We begin with a nanobody sitting against an archaeal YkgJ family cysteine cluster protein.

Here is the target, which may be one domain of the full protein: MDKFICHGCAKCCKKFGPKGLPLFEFEKKKAKEIALRKGIAINILPTEVFLDKKSGQRFAVLYGLFQEPCPFLKDNQCSIYDERFMICRQFPVFSTASFRFAKIKGAPEFMECGNFDTAKQFSQFLSKEFKSIPEIEEYLKNTYETCFDVAKKSNEESERIMDKLIALEKEGKIDLKSVDYKSLKKDEKVLGFSEFLKSIPN

And here is the starting design: EVQLVESGGGLVQAGGSLRLFCAASGFRIILSNQAWLRQAPGKRREWVALIFRMGFFFYADSVKDRFTISRDNAKNTVSLQMNSLKPEDTAIYFCARESRSGDVLWGQGTQVTVSS

Residues are numbered sequentially along each chain, without an antibody numbering scheme. Every structure and every effect on binding I describe comes from computation, with no experiment behind it.

All three binder loops reach the target. In CDR1, Leu31 rests against target Leu62, Ser158, Ile161 and Met162, and Arg28 pairs with target Glu169. In CDR2, Phe52 lies against target Phe94, Arg53 hydrogen bonds to target Ser158, and Met54 meets target Pro22. In CDR3, Arg97 and Arg100 face acidic residues on a target helix, while Glu98 and Val104 meet the target's stretch from Ser95 to Phe101. Each mutant is made from the best design so far, which I call the template, and is compared with it.

## L31I

Our first edit is L31I, in CDR1, and predicted affinity decreases. The leucine sits in a largely hydrophobic patch formed by target Leu62, Ser158, Ile161 and Met162. Isoleucine is just as large but branches closer to the backbone, so shape may be the problem. That remains an inference, because the mutant cannot be placed reliably on the target. We keep leucine.

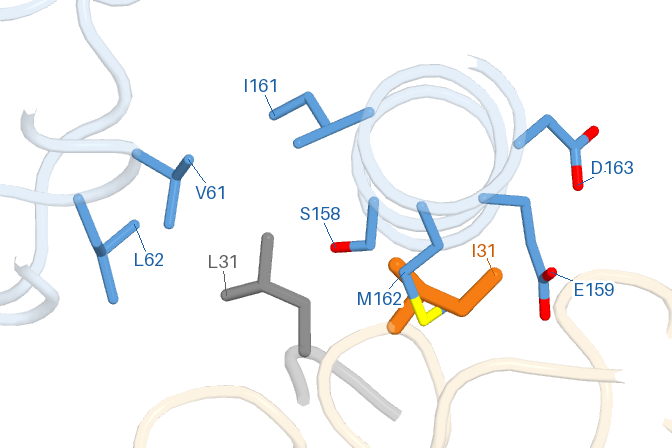
L31I is laid onto the template's pose near target Leu62, Ile161 and Met162, with the old side chain gray, the new one orange and target residues blue. Here and below, any dashes link polar atoms that lie close in one sampled model; the text goes by what most predictions agree on, which may be fewer bonds.

## E98L

With E98L, in CDR3, the modelled interaction gets weaker. The glutamate hydrogen bonds to target Ser95 and to the backbone of target Ala97, and also leans against that alanine. A leucine side chain cannot accept hydrogen bonds, which plausibly explains the loss, although we have no trustworthy pose to inspect. The template stays as it is.

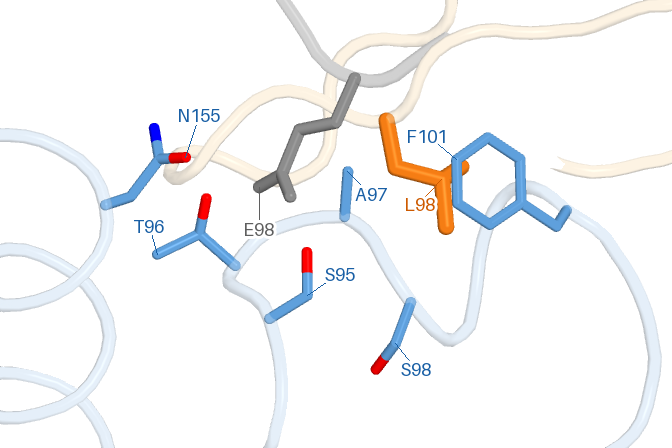
E98L is overlaid on the template's pose beside target Ser95, Thr96 and Ala97.

## V104F

Further along CDR3 comes V104F, and the predicted effect is positive. Valine touches the target's Arg100 and Phe101, whereas phenylalanine lies against its Ala97 and Phe101. A broad aromatic ring probably covers this nonpolar surface more fully. Elsewhere, binder Arg45 gains a backbone hydrogen bond with target Lys105 and binder Asn73 reaches target Leu176, while binder Leu31 loses target Ser158. This mutant becomes the template.

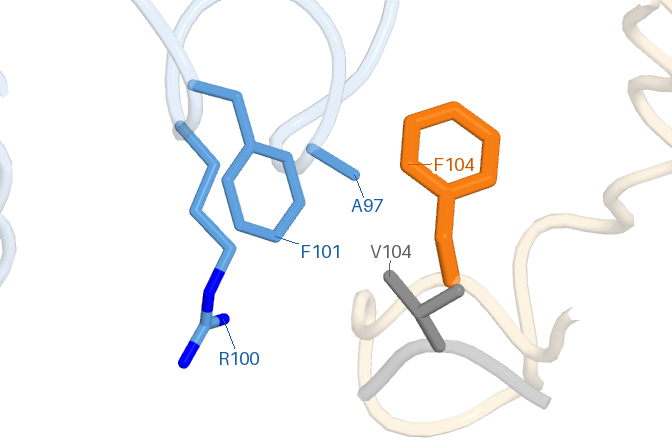
V104F is shown with target Ala97, Arg100 and Phe101.

## F58Y

In CDR2, F58Y leaves predicted affinity about the same. In the current template, the phenylalanine rests on target Phe110. Tyrosine instead lies along target Ala107, Pro108 and Glu109, and hydrogen bonds to the target backbone at Gly106 and Ala107. New hydrogen bonds need not bring a net gain: here they may only repay the lost aromatic contact and the cost of taking a hydroxyl out of water. Phe58 stays.

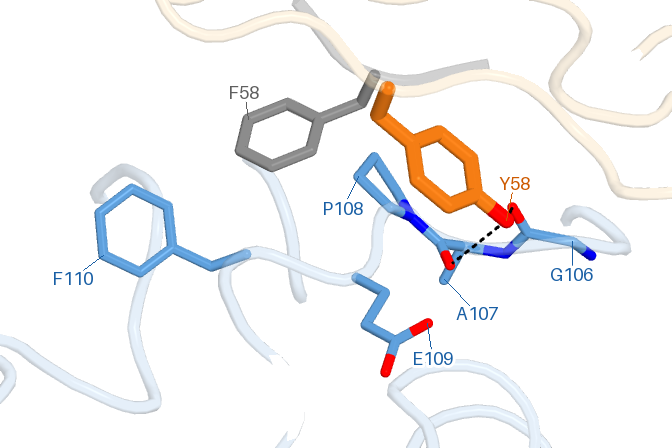
F58Y appears beside the target segment from Gly106 to Phe110.

## L31F

Back in CDR1, L31F makes the modelled interaction much weaker. Leucine now contacts target Leu62, Ile161 and Met162, and where the phenylalanine would sit is uncertain. Taken together with isoleucine, the result suggests that being hydrophobic is not enough here. The patch seems to suit leucine's particular size and branching, so we leave it in place.

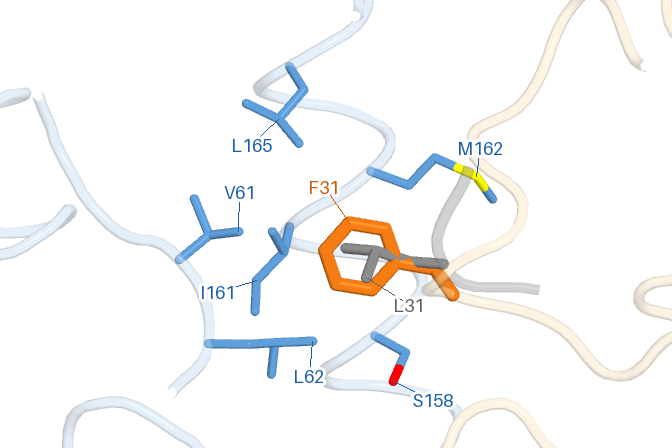
L31F is shown among target Val61, Leu62, Ile161 and Met162.

## R100L

Predicted affinity decreases sharply with R100L, in CDR3. The binder's arginine lies against target Glu159 and forms salt bridges with it and with target Asp163. Leucine still touches the target, at Asn155 and Glu159, but offers this acidic surface no positive charge. That is the likely cost, although other contacts also disappear, including the one between binder Ile30 and target Phe50. The edit is dropped.

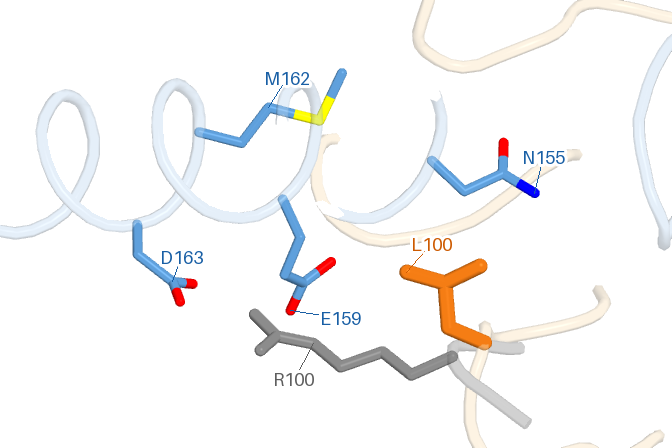
R100L is shown with target Asn155, Glu159 and Asp163.

## E98H

Next in CDR3 is E98H, whose predicted effect is strongly negative. The template's glutamate hydrogen bonds to target Ser95 and touches target Ala97, while the mutant yields no dependable pose. Histidine can form hydrogen bonds, yet like leucine it fails to stand in. I infer that this site prefers the charge and geometry of a carboxylate. Glu98 remains.

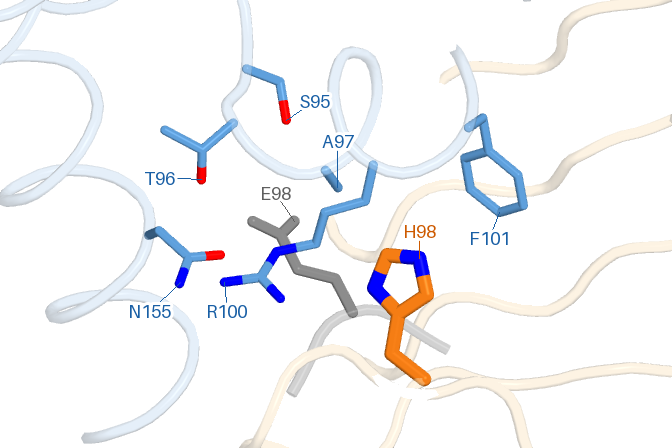
E98H appears near target Ser95, Thr96, Ala97 and Phe101.

## R28Y

With R28Y, in CDR1, the modelled interaction gets much stronger. In the template, arginine touches target Ile166 and forms a salt bridge with target Glu169. Tyrosine keeps that glutamate as a partner through a hydrogen bond, and settles against target Phe50, Met162, Ile166 and Leu176. This site is mostly hydrophobic with a polar edge, and a ring tipped with a hydroxyl appears to satisfy both parts.

Its neighbours adjust too. Binder Phe27 picks up target Met162, binder Ile30 trades target Met162 for Glu48, and binder Leu31 trades target Leu62 for Val61. The template now carries V104F and R28Y.

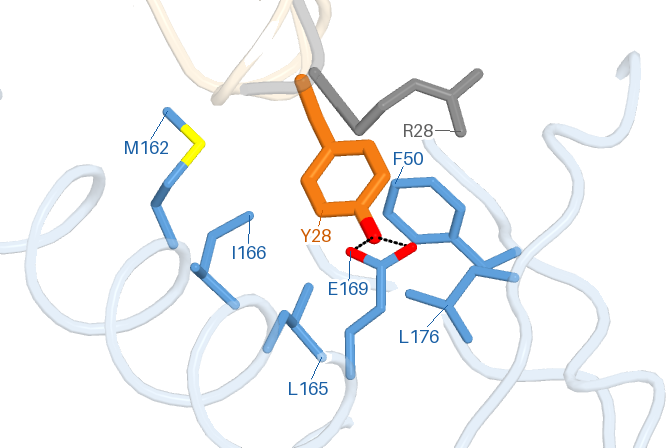
R28Y is shown with the old binder laid onto the new pose, among target Phe50, Met162, Ile166, Glu169 and Leu176.

## M54G

Turning to CDR2, we have M54G, and predicted affinity increases. Methionine presses against target Pro22 and Leu62, whereas glycine only grazes target Lys19 and Pro22. The contacts alone do not explain the gain. Perhaps losing the side chain relieves crowding, or glycine lets the loop bend more comfortably. M54G joins the template.

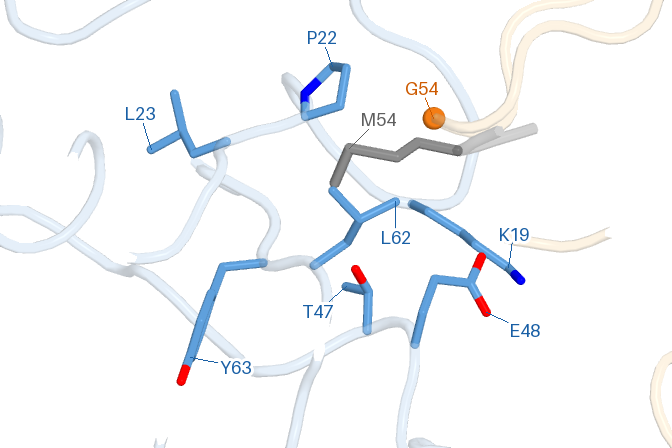
M54G is shown near target Lys19, Pro22 and Leu62.

## F56T

Nearby in CDR2, F56T has an essentially neutral predicted effect. The phenylalanine contacts target Phe16, Gly17, Pro22 and Phe94, while threonine merely brushes target Gly17. You might expect a penalty, and the contacts do not tell us why there is none. Evidently a side chain can look well engaged and still be replaceable. The template keeps Phe56.

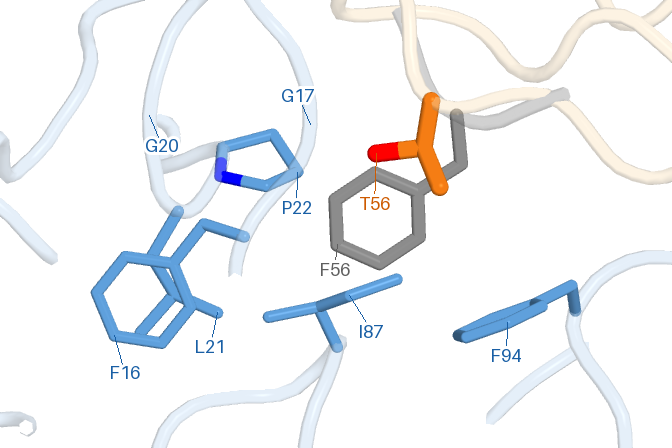
F56T appears with target Phe16, Gly17, Pro22 and Phe94.

## R53S

For R53S, also in CDR2, the predicted effect is strongly negative. Arginine lies along target Ser154 and Ser158, hydrogen bonding to both the side chain and the backbone of Ser154. The new serine makes no lasting contact, probably because it is too short to reach that helix. Binder Leu37, Leu50 and Phe52 also lose their respective contacts with target Phe101, Ser95 and Ile87. We retain the arginine.

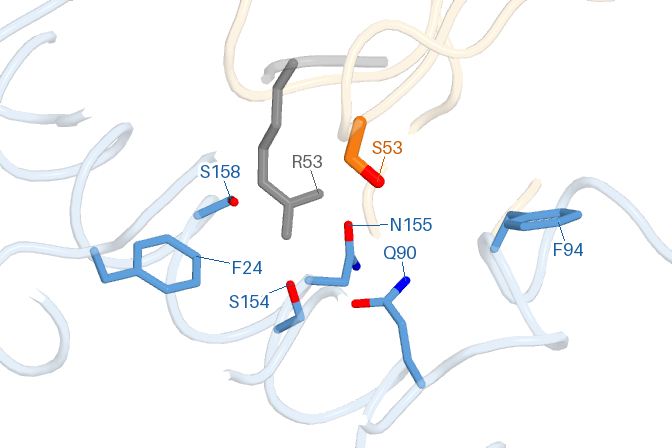
R53S is shown with target Phe94, Ser154, Asn155 and Ser158.

## G102A

The modelled interaction is about unchanged by G102A, in CDR3. Glycine makes a backbone hydrogen bond with target Ala97. Alanine instead touches target Thr96 and bonds through its backbone to the target's Arg100, while the binder's own Arg100 loses its backbone bond to target Asn155. These exchanges seem to cancel, and glycine stays.

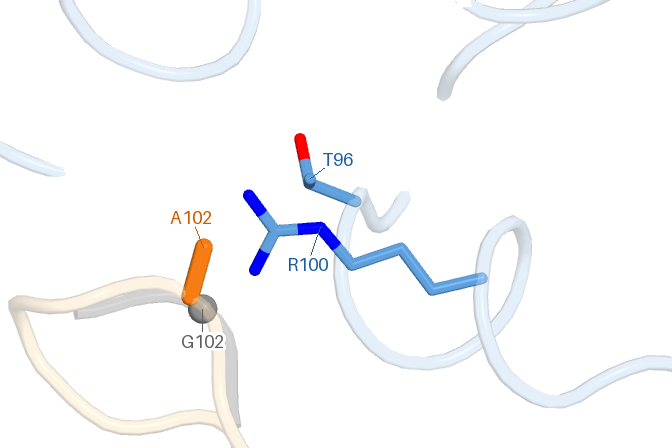
G102A is shown beside target Thr96 and Arg100.

## S99P

When CDR3 takes the edit S99P, predicted affinity decreases steeply. The serine hydrogen bonds to target Asn155 through its backbone, and proline hardly reaches that residue. Proline has no backbone NH and restricts the chain's angles, so it may distort the loop. Consistent with that, binder Arg100 loses its bond to target Asn155, and binder Glu98 no longer nestles against target Ser95. New framework contacts with target Ile104, Lys105 and Gly106 do not compensate, and we keep serine.

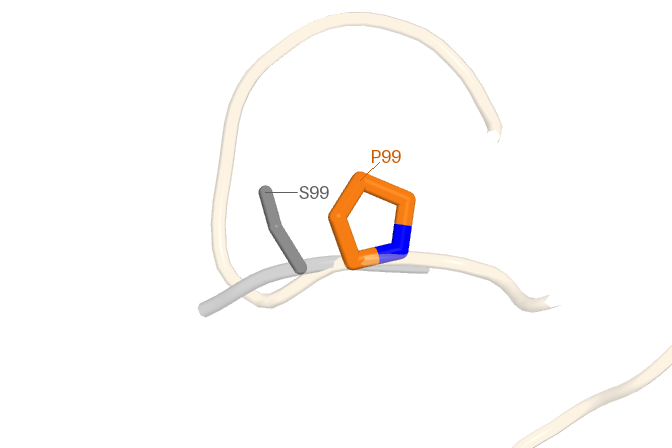
S99P is shown with no target residue close enough to be drawn.

## F58L

Returning to CDR2, F58L leaves predicted affinity roughly level. Leucine touches target Phe94 and Phe110, just as phenylalanine does in this template, although binder Arg100 loses its backbone bond to target Asn155. Since tyrosine is also tolerated, this position seems to accept several bulky side chains, aromatic or not. The edit is not carried forward.

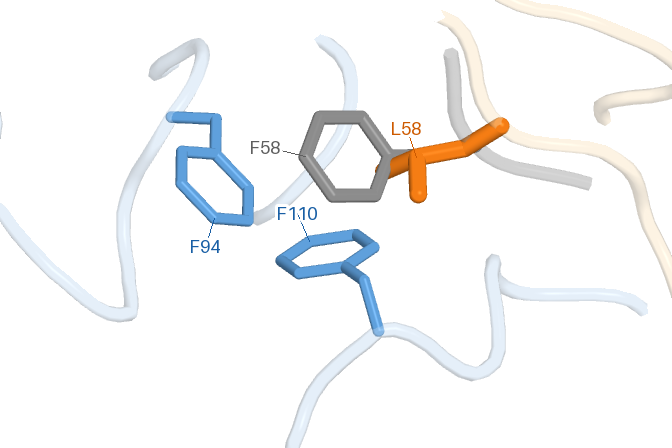
F58L appears with target Phe94 and Phe110.

## R97S

With R97S, in CDR3, the modelled interaction gets weaker. Arginine forms a salt bridge with target Glu159, and serine finds no stable partner. The pose also shifts: among other changes, binder Phe27 and Leu31 leave target Met162, and binder Tyr28 leaves target Phe50. The salt bridge may therefore help position the whole nanobody. Arg97 stays.

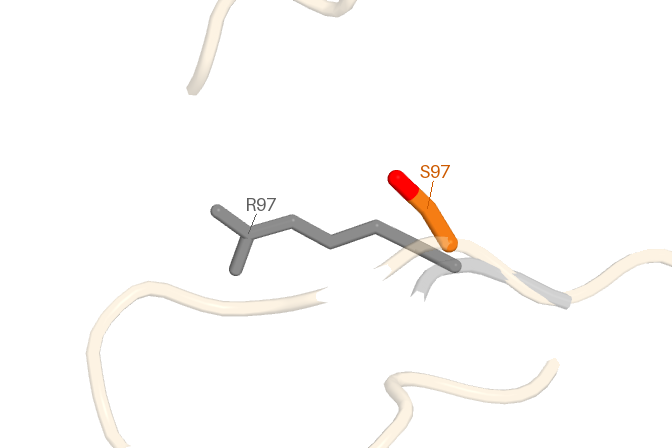
R97S is shown with the old binder laid onto the new pose and no target residue near enough to be drawn.

## The design and its target

The best design overall carries R28Y, M54G and V104F. Its modelled interaction is much stronger than that of the starting design, and its interface is predicted with confidence.

Here is its sequence: EVQLVESGGGLVQAGGSLRLFCAASGFYIILSNQAWLRQAPGKRREWVALIFRGGFFFYADSVKDRFTISRDNAKNTVSLQMNSLKPEDTAIYFCARESRSGDFLWGQGTQVTVSS

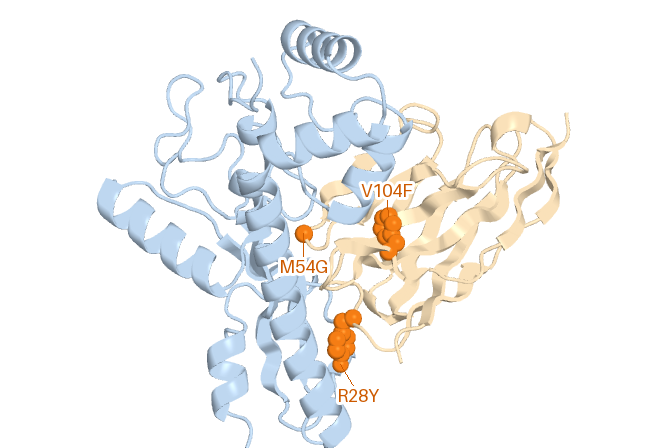
The whole final complex shows the target in pale blue and the binder in pale orange, with the side chains changed by R28Y, M54G and V104F as orange spheres.

So what does this target want from a binder? On the hydrophobic surface around target Met162, the predictions favor tyrosine at binder position 28, where it can also bond to target Glu169, and leucine at 31. Opposite the target's acidic Glu159 and Asp163, they favor arginines at binder positions 97 and 100. They also favor binder Arg53 reaching target Ser154, binder Glu98 bonding to target Ser95, and binder Phe104 against target Ala97 and Phe101. Glycine is preferred to methionine at binder position 54, while 56 and 58 tolerate the substitutions tried.

The predictions argue against isoleucine or phenylalanine at binder position 31, against replacing the charged side chains at 53, 97, 98 and 100, and against proline at 99, where the backbone itself is part of the interface.